Scientist: The target is Schistosoma RWD domain-containing protein 1: MSVEDCENELLALESIYEDKYQLVQTTPRRKIKVNLNGQSDDSLSTKVRCQLLFELTSNYPNKPPKYQILKPENLSDEDISDINIIINEVIERSLGFVMLFDILTEVQEKLDSICSKILIRQRNEAKENEKLYN

The starting minibinder is: MLSIEEVRKLIRKLRDPGSSKDEIIEEIAERLGVSPEEAEKILKDGLEKYAKELIKKNGVPEEEAKKLAQIFLFFLERRRRRR

Modelled complex:
């Protein structure tokens, strides 16, 4: 991957994420926003979500993108700290190569993990309630 | 040969960190009754066709379609079975 691939990365991300992807700003620097939802089955009513806003500097991907985690839902302060760590680790290992897809993938994986933990907790609470009626 | 809509559905699977290039190739091979090597070629050709349609809509030179298709292939390579 090279610096020239940035335009193609954004086209690819738009194709992958469709209505979850938004080009927020073109000038002076591109900003894109991607809505991420943790994967869960229909029985999990708790929505684990956030938005990632990326600002692409003029020398991206040789320099890191700027990013913000926006509108977190059902994410603890620890979860947000973990997500910041994940994003910075991807950035550090990816300098010189387009990296937004890898960032989005790793954050999606974290959101899915959080969903799994919530589902497990709810099942355990249901088992404890059943014991109260014995 | 994959239709544009079939390629779009495959591309949407990239949202899911659990999806893999190998699973996509196996699905194509089974559906079309071809070897995995031929399925990979069919996937590459489908991605190039899809990329040309995206570039046409965006007014970008057509030679960029191969570069865009290579971006999709790069994303798929990062999804090899078990990371």
């Amino acid at each position: 991957m090279s610096v020239e691939d940035c335009e193609n990365e954004l086209l690819a991300l738009e194709s992958i994420y469709e209505d979850k992807y938004q080009l927020v700003q073109t000038t002076p620097r591109r900003k894109i926003k991607v809505n991420l939802n943790g994967q869960s089955d229909d029985s999990l009513s708790t929505k684990v979500r956030c938005q990632l806003l990326f600002e692409l500097t003029s020398n991206y991907p040789n320099k890191p993108p700027k990013y913000q985690i926006l509108k977190p839902e059902n994410l603890s302060d620890e979860d947000i700290s973990d997500i910041n760590i994940i994003i910075n680790e991807v950035i550090e290992r990816s300098l010189g190569f387009v990296m937004l897809f890898d960032i989005l993938t790793e954050v999606q994986e974290k959101l899915d993990s959080i969903c799994s933990k919530i589902l497990i907790r709810q099942r355990n609470e249901a088992k404890e309630n059943e014991k109260l009626y014995n | 040969m994959l239709s544009i809509e079939e390629v779009r559905k495959l591309i949407r699977k990239l949202r899911d960190p659990g999806s893999s290039k190998d699973e996509i190739i196996e699905e194509i091979a089974e559906r079309l009754g071809v070897s995995p090597e031929e399925a990979e070629k069919i996937l590459k050709d489908g991605l190039e066709k899809y990329a040309k349609e995206l570039i046409k809509k965006n007014g970008v030179p057509e030679e960029e379609a191969k570069k865009l298709a290579q971006i999709f292939l790069f994303f798929l390579e990062r999804r090899r079975r078990r990371r």

Colleague: All structures and binding effects here are computed predictions, not measurements.

Scientist: Binder R15 contacts target I16, Y17 and E18; F75 contacts target A12, I16 and F101; R78 pairs with target D102. Can you tell me whether R15Y+F75I+R78K damages the interface?

Colleague: Yes, binding likely suffers badly. No reliable pose emerges and no single mutation can be blamed. The start remains the incumbent, the design to beat.

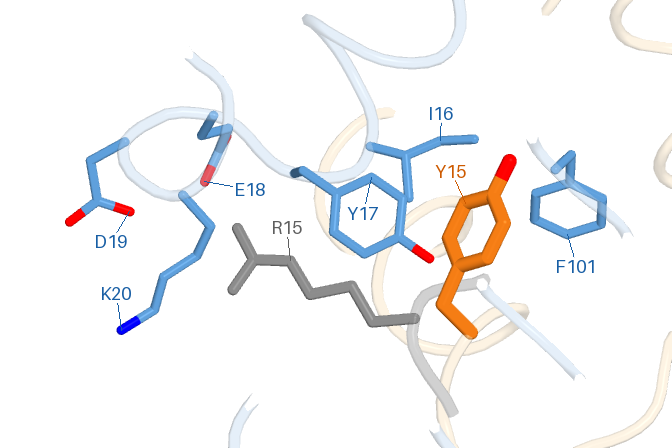
R15Y overlaid on the incumbent's pose near target I16, Y17 and E18 (old side chain gray, new orange, target blue). Dashes in these pictures mark polar contacts in a single prediction; a bond that most other predictions lack is treated as absent in the text.

Scientist: Binder K67 grazes target N8, and F72 rests against target A12 and S15. Tell me plainly whether K67R+F72Q helps or harms.

Colleague: It harms predicted binding greatly. Docking becomes uncertain, perhaps because glutamine cannot cover those small residues as a ring does.

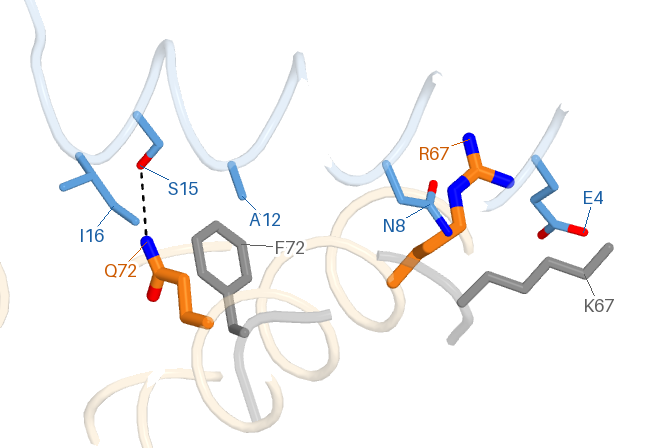
F72Q and K67R near target N8, A12 and S15.

Scientist: Binder I71 touches target M1, D5 and N8; R79 hydrogen-bonds to target T105. Assess whether I71D+R79I damages binding.

Colleague: It does; predicted binding suffers severely, without a dependable pose. The target's acidic helix may repel the aspartate.

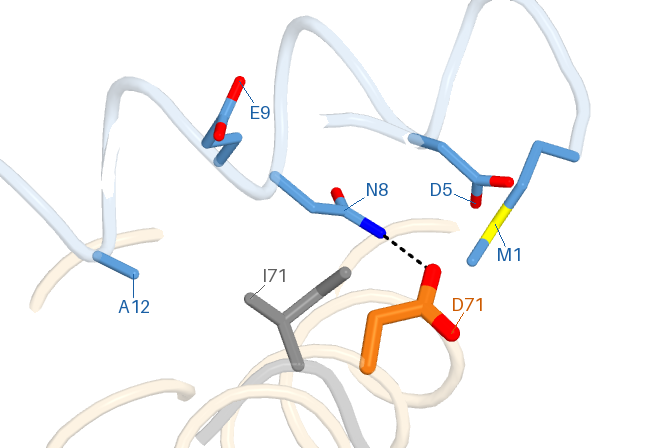
I71D near target D5, N8 and E9.

Scientist: Binder R8 grazes target E18, R15 hydrogen-bonds to the target backbone, and Y50 to target S15. Does R8M+R15I+Y50W impair binding?

Colleague: Yes, modelled binding is heavily impaired and the placement unresolved. One possible cause is that isoleucine's side chain cannot hydrogen-bond.

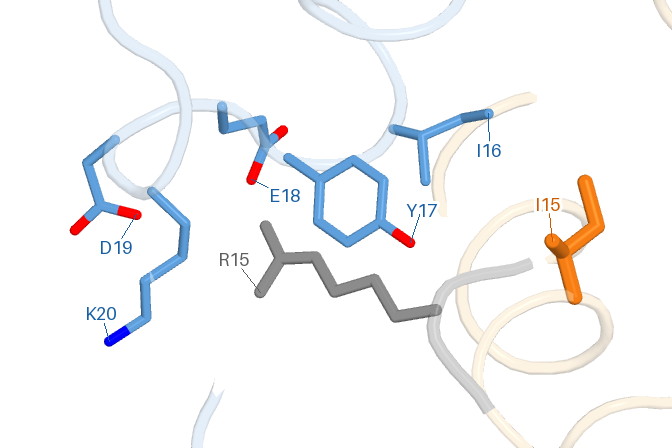
R15I overlaid on the incumbent's pose near target I16, Y17 and E18.

Scientist: Binder R15, F72 and R79 contact target I16, A12 and T105, respectively. Is R15Q+F72I+R79Q likely to gain or lose affinity?

Colleague: Likely to lose a great deal, with no convincing pose. Removing the binder's F72 ring is again a suspect.

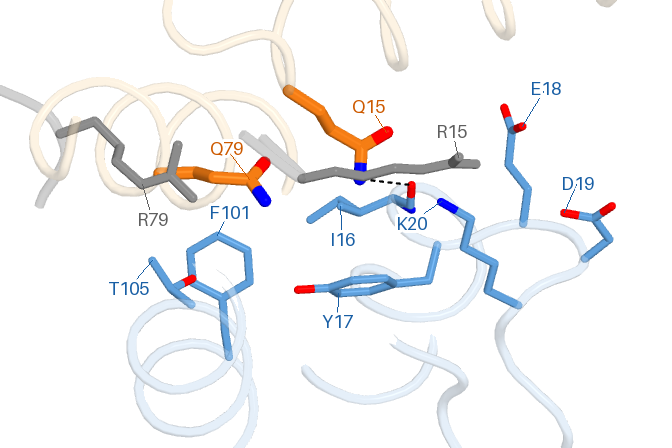
R15Q and R79Q near target I16, F101 and T105.

Scientist: Binder E23 has no steady contact, while I71 meets target M1, D5 and N8. Would E23S+I71M damage the interface?

Colleague: No, it likely benefits binding and becomes the incumbent. M71 touches target D5, N8, E9 and V98, and binder F75 gains target L13. S23 stays uninvolved, so methionine's longer, flexible reach is the likelier explanation.

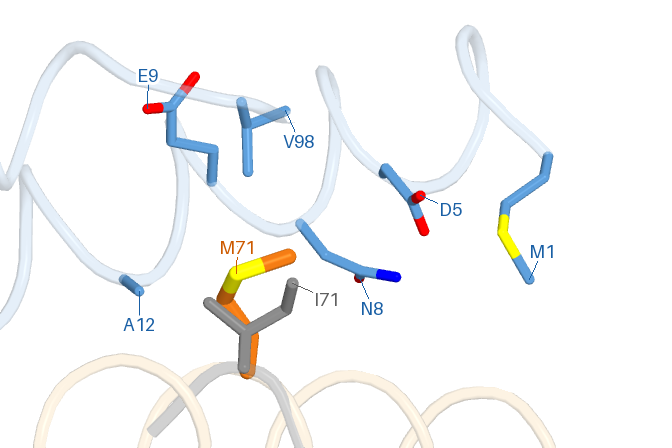
I71M near target D5, N8, E9 and V98.

Scientist: Binder P17 lies against target T105, Q108 and E109, and M71 reaches target V98. Does P17T+M71Q help or harm?

Colleague: It harms predicted binding greatly, and the binder shifts. T17 trades target T105 for a hydrogen bond to target D112, while Q71 keeps only target E9. Polar groups apparently substitute poorly for this nonpolar packing.

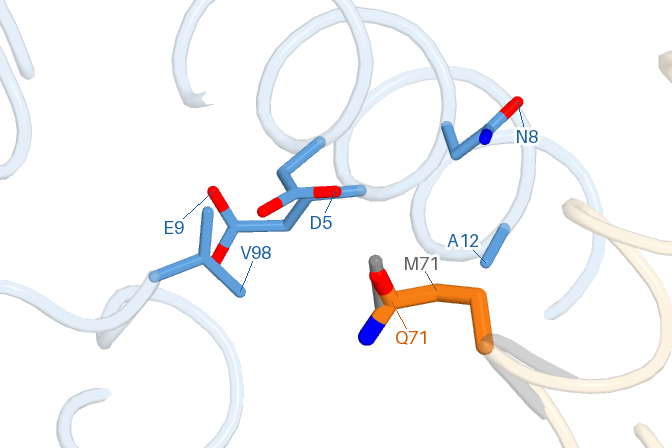
M71Q near target E9 and V98.

Scientist: Binder E64 and K67 both face target E4; F75 covers target A12, L13, I16 and F101. Assess whether E64I+K67H+F75L damages binding.

Colleague: It doesn't; predicted binding is about level, and the incumbent stays. I64 and H67 graze target E4 and N8, and L75 keeps only target F101. Removing E64's repulsion may offset the lost packing and K67's salt bridge.

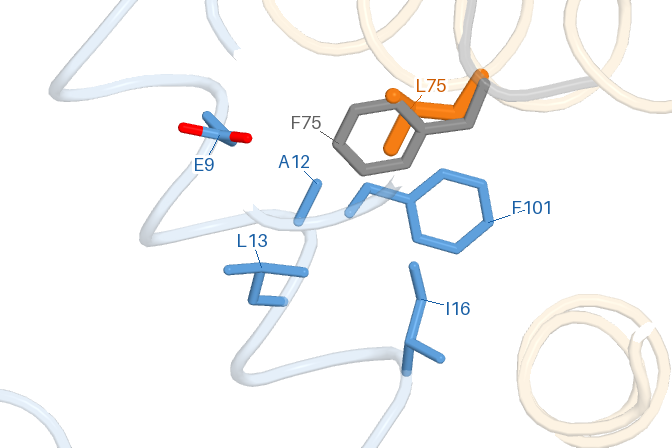
F75L near target A12, L13, I16 and F101.

Scientist: Binder L14 and F75 share target I16 and F101, R15 bonds to the target backbone, and R78 to target D102. Does L14A+R15H+F75M+R78K impair binding?

Colleague: Yes, predicted binding falls steeply, with no trustworthy pose. Alanine may leave that hydrophobic patch poorly covered.

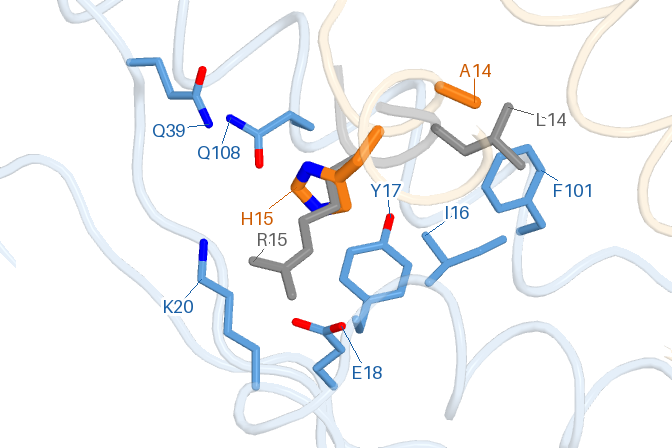
R15H and L14A near target I16, Y17 and F101.

Scientist: Binder I11 touches target S15 and I16, R15 the neighboring backbone, and P17 the target helix around Q108. Should I11W+R15W+P17N gain or lose affinity?

Colleague: It is expected to lose heavily. Both tryptophans touch target I16, but the backbone hydrogen bonds vanish and binder L14 and N17 disengage. The bulky rings probably prevent a close fit.

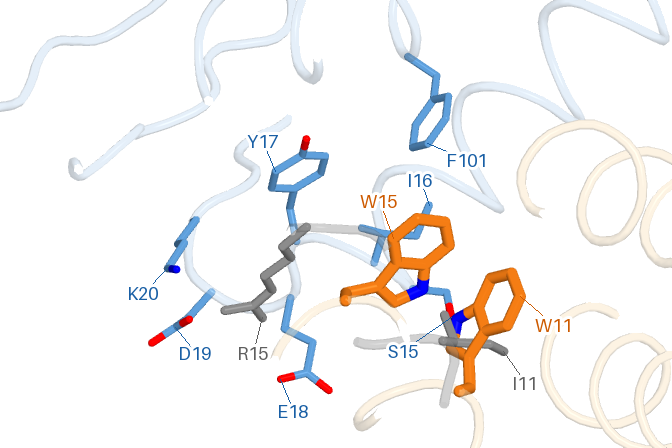
R15W and I11W near target S15, I16 and F101.

Scientist: Binder E64 is near target E4, L68 touches target L11 and A12, and F75 covers the hydrophobic patch. Can you tell whether E64N+L68R+F75S damages the interface?

Colleague: Yes, binding likely suffers greatly. No firm pose emerges; charged or polar replacements plausibly suit these greasy surfaces poorly.

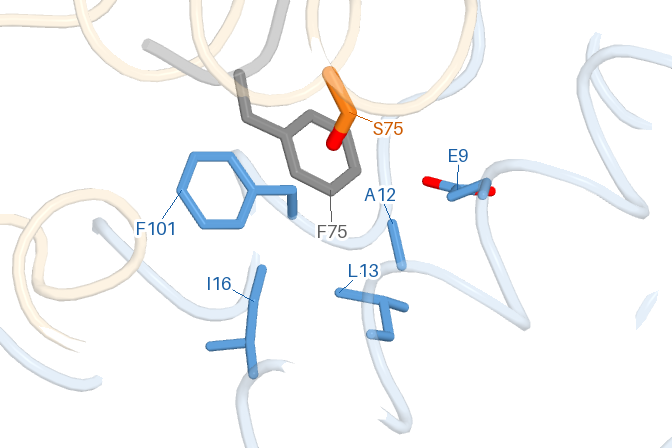
F75S overlaid on the incumbent's pose near target A12, I16 and F101.

Scientist: Binder L14 touches target I16 and F101; E64 neighbors target E4, which pairs with binder K67. Plainly, does L14I+E64K+K67N help or harm?

Colleague: It harms modelled binding sharply. I14 keeps both partners, while K64 grazes target E4 and N67 hydrogen-bonds to it. Binder R15 loses its salt bridge and P17 loses target T105, but the local contacts don't explain so large a drop.

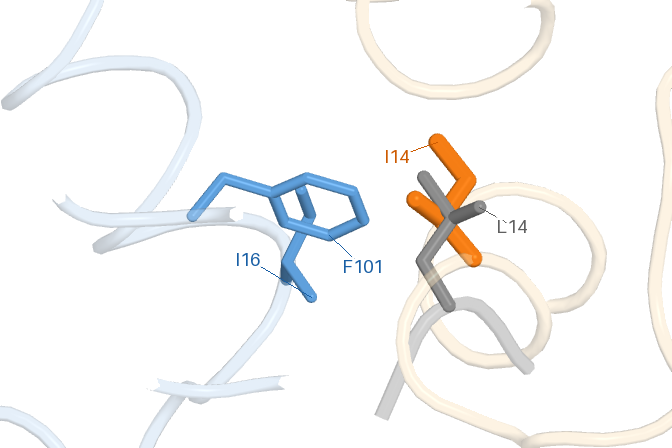
L14I near target I16 and F101.

Scientist: Binder I11 and F72 share target S15, and R78 pairs with target D102. Assess whether I11L+F72D+R78Y damages binding.

Colleague: It does; predicted binding suffers severely, and docking is unresolved. Burying aspartate and giving up a salt bridge could both contribute.

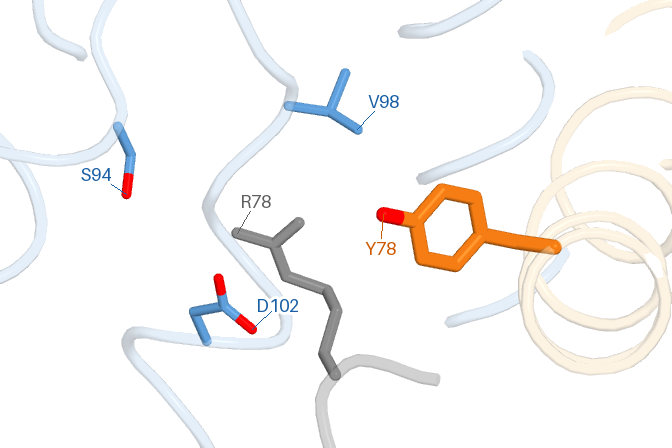
R78Y overlaid on the incumbent's pose near target V98 and D102.

Scientist: Binder R15 bonds to the backbone of target I16 and Y17 and pairs with target E18; binder I55 and N58 lack steady contacts. Does R15Q+I55L+N58H impair binding?

Colleague: No, predicted binding improves, making this the incumbent. Q15 keeps the bond to target I16 and adds one to target K20. H58 settles against target L11, which L55 grazes. Preserved hydrogen bonding and wider coverage may outweigh the lost salt bridge.

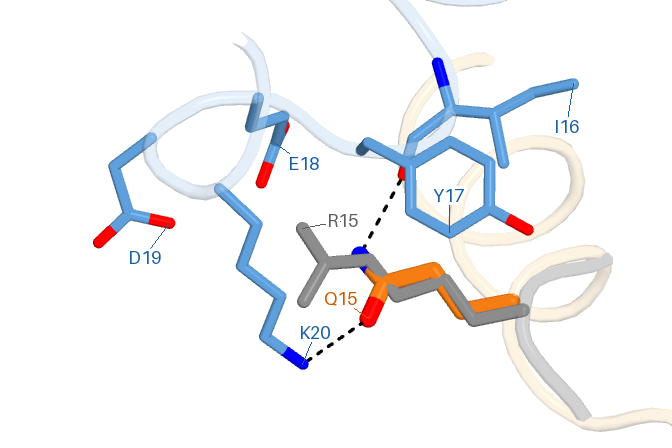
R15Q near target I16, Y17 and K20.

Scientist: Binder L68 touches target N8, M71 contacts target D5, E9 and V98, and R79 target F101 and T105. Is L68F+M71E+R79K likely to gain or lose affinity?

Colleague: Likely to lose much of it, with no reliable pose. Glutamate among target acids probably fits badly, echoing the aspartate at binder position 71.

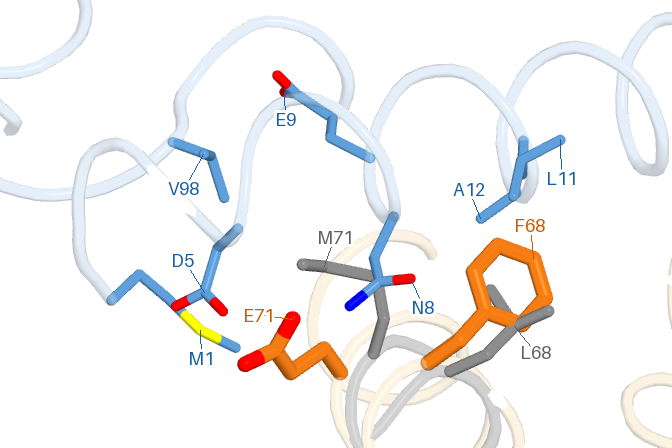
M71E and L68F overlaid on the incumbent's pose near target D5, N8 and E9.

Scientist: Binder L54 grazes target L11 and S15, F74 touches target M1, and R78 pairs with target D102. Would L54F+F74P+R78E damage the interface?

Colleague: Yes, binding likely suffers badly, leaving the placement uncertain. Proline may disrupt the binder's fourth helix, and glutamate may repel target D102.

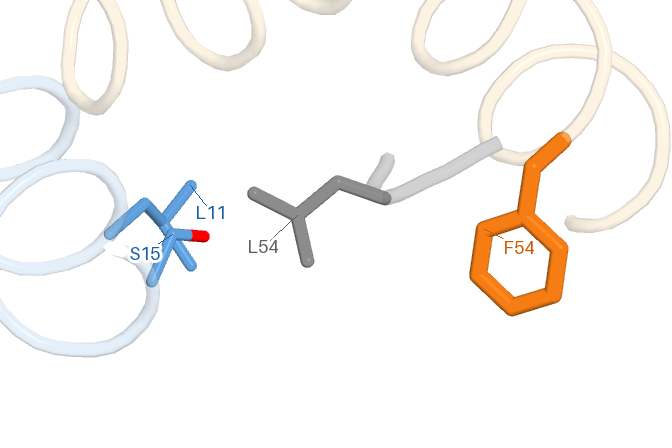
L54F overlaid on the incumbent's pose near target L11 and S15.

Scientist: Binder L54 and K67 only brush the target, V60 lacks steady contact, and F74 touches target M1. Tell me whether L54V+V60L+K67N+F74Y helps or harms.

Colleague: It helps predicted binding and becomes the incumbent. L60 reaches target L11 and Y74 meets target V98, while V54 and N67 stay marginal. The new packing may outweigh binder Y50's lost hydrogen bond to target S15.

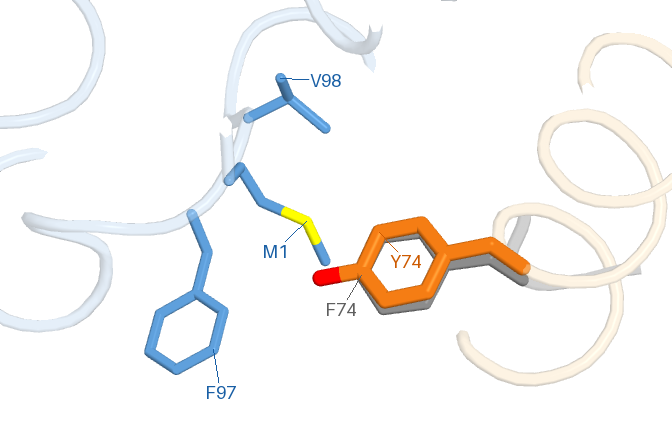
F74Y near target M1, F97 and V98.

Scientist: Binder L10 and R31 lack steady contacts, I11 touches target S15 and I16, and H58 target L11 and E14. Assess whether L10I+I11V+R31M+H58K damages binding.

Colleague: It doesn't; predicted binding is roughly stable, so the incumbent stays. V11 and K58 keep those partners, with K58 now forming a salt bridge to target E14, but binder Y74 loses target V98. The gain and loss may cancel.

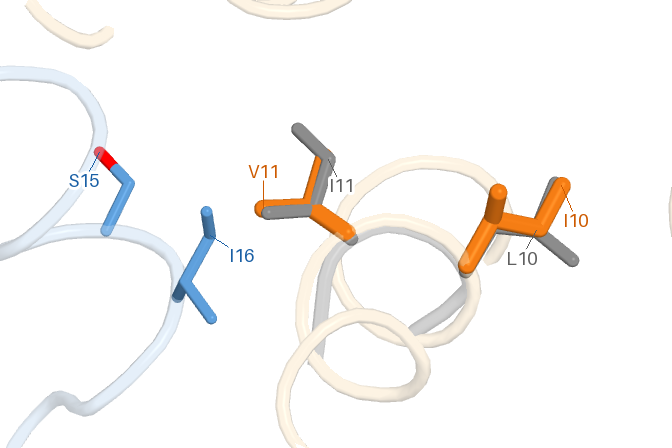
I11V and L10I near target S15 and I16.

Scientist: Which design is best overall?

Colleague: The one carrying R15Q+E23S+L54V+I55L+N58H+V60L+K67N+I71M+F74Y, predicted to bind far better than the start: MLSIEEVRKLIRKLQDPGSSKDSIIEEIAERLGVSPEEAEKILKDGLEKYAKEVLKKHGLPEEEAKNLAQMFLYFLERRRRRR

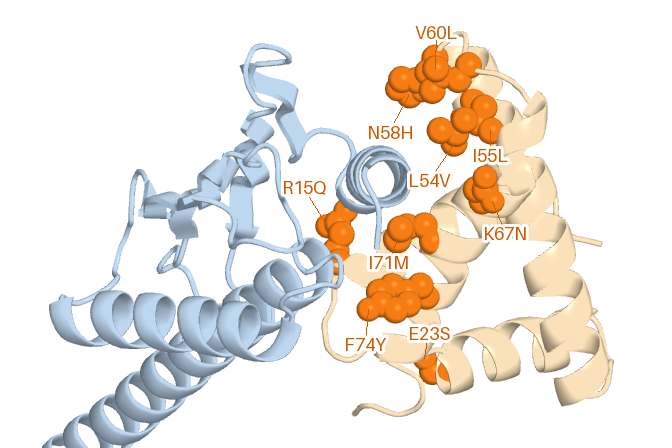
The final complex, with target pale blue, binder pale orange and mutated side chains as orange spheres.

Scientist: What does this target want from a binder?

Colleague: The predictions favor a hydrophobic center, with binder I11, L14, F72 and F75 covering target A12, I16 and F101. Valine at 11 and leucine at 75 appear tolerable. They also favor wider packing: binder H58, L60 and L68 on target L11, flexible M71 and aromatic Y74 on target V98, and P17 on the helix around target Q108.

At the rim, they favor a hydrogen-bond donor such as glutamine at binder position 15, and arginines facing target E18, D102, T105 and E109. They argue against polar or acidic replacements at binder positions 71 and 72, tryptophans at 11 and 15, proline in the fourth helix, and losing R78. Because the mutations come in groups, each preference remains an inference.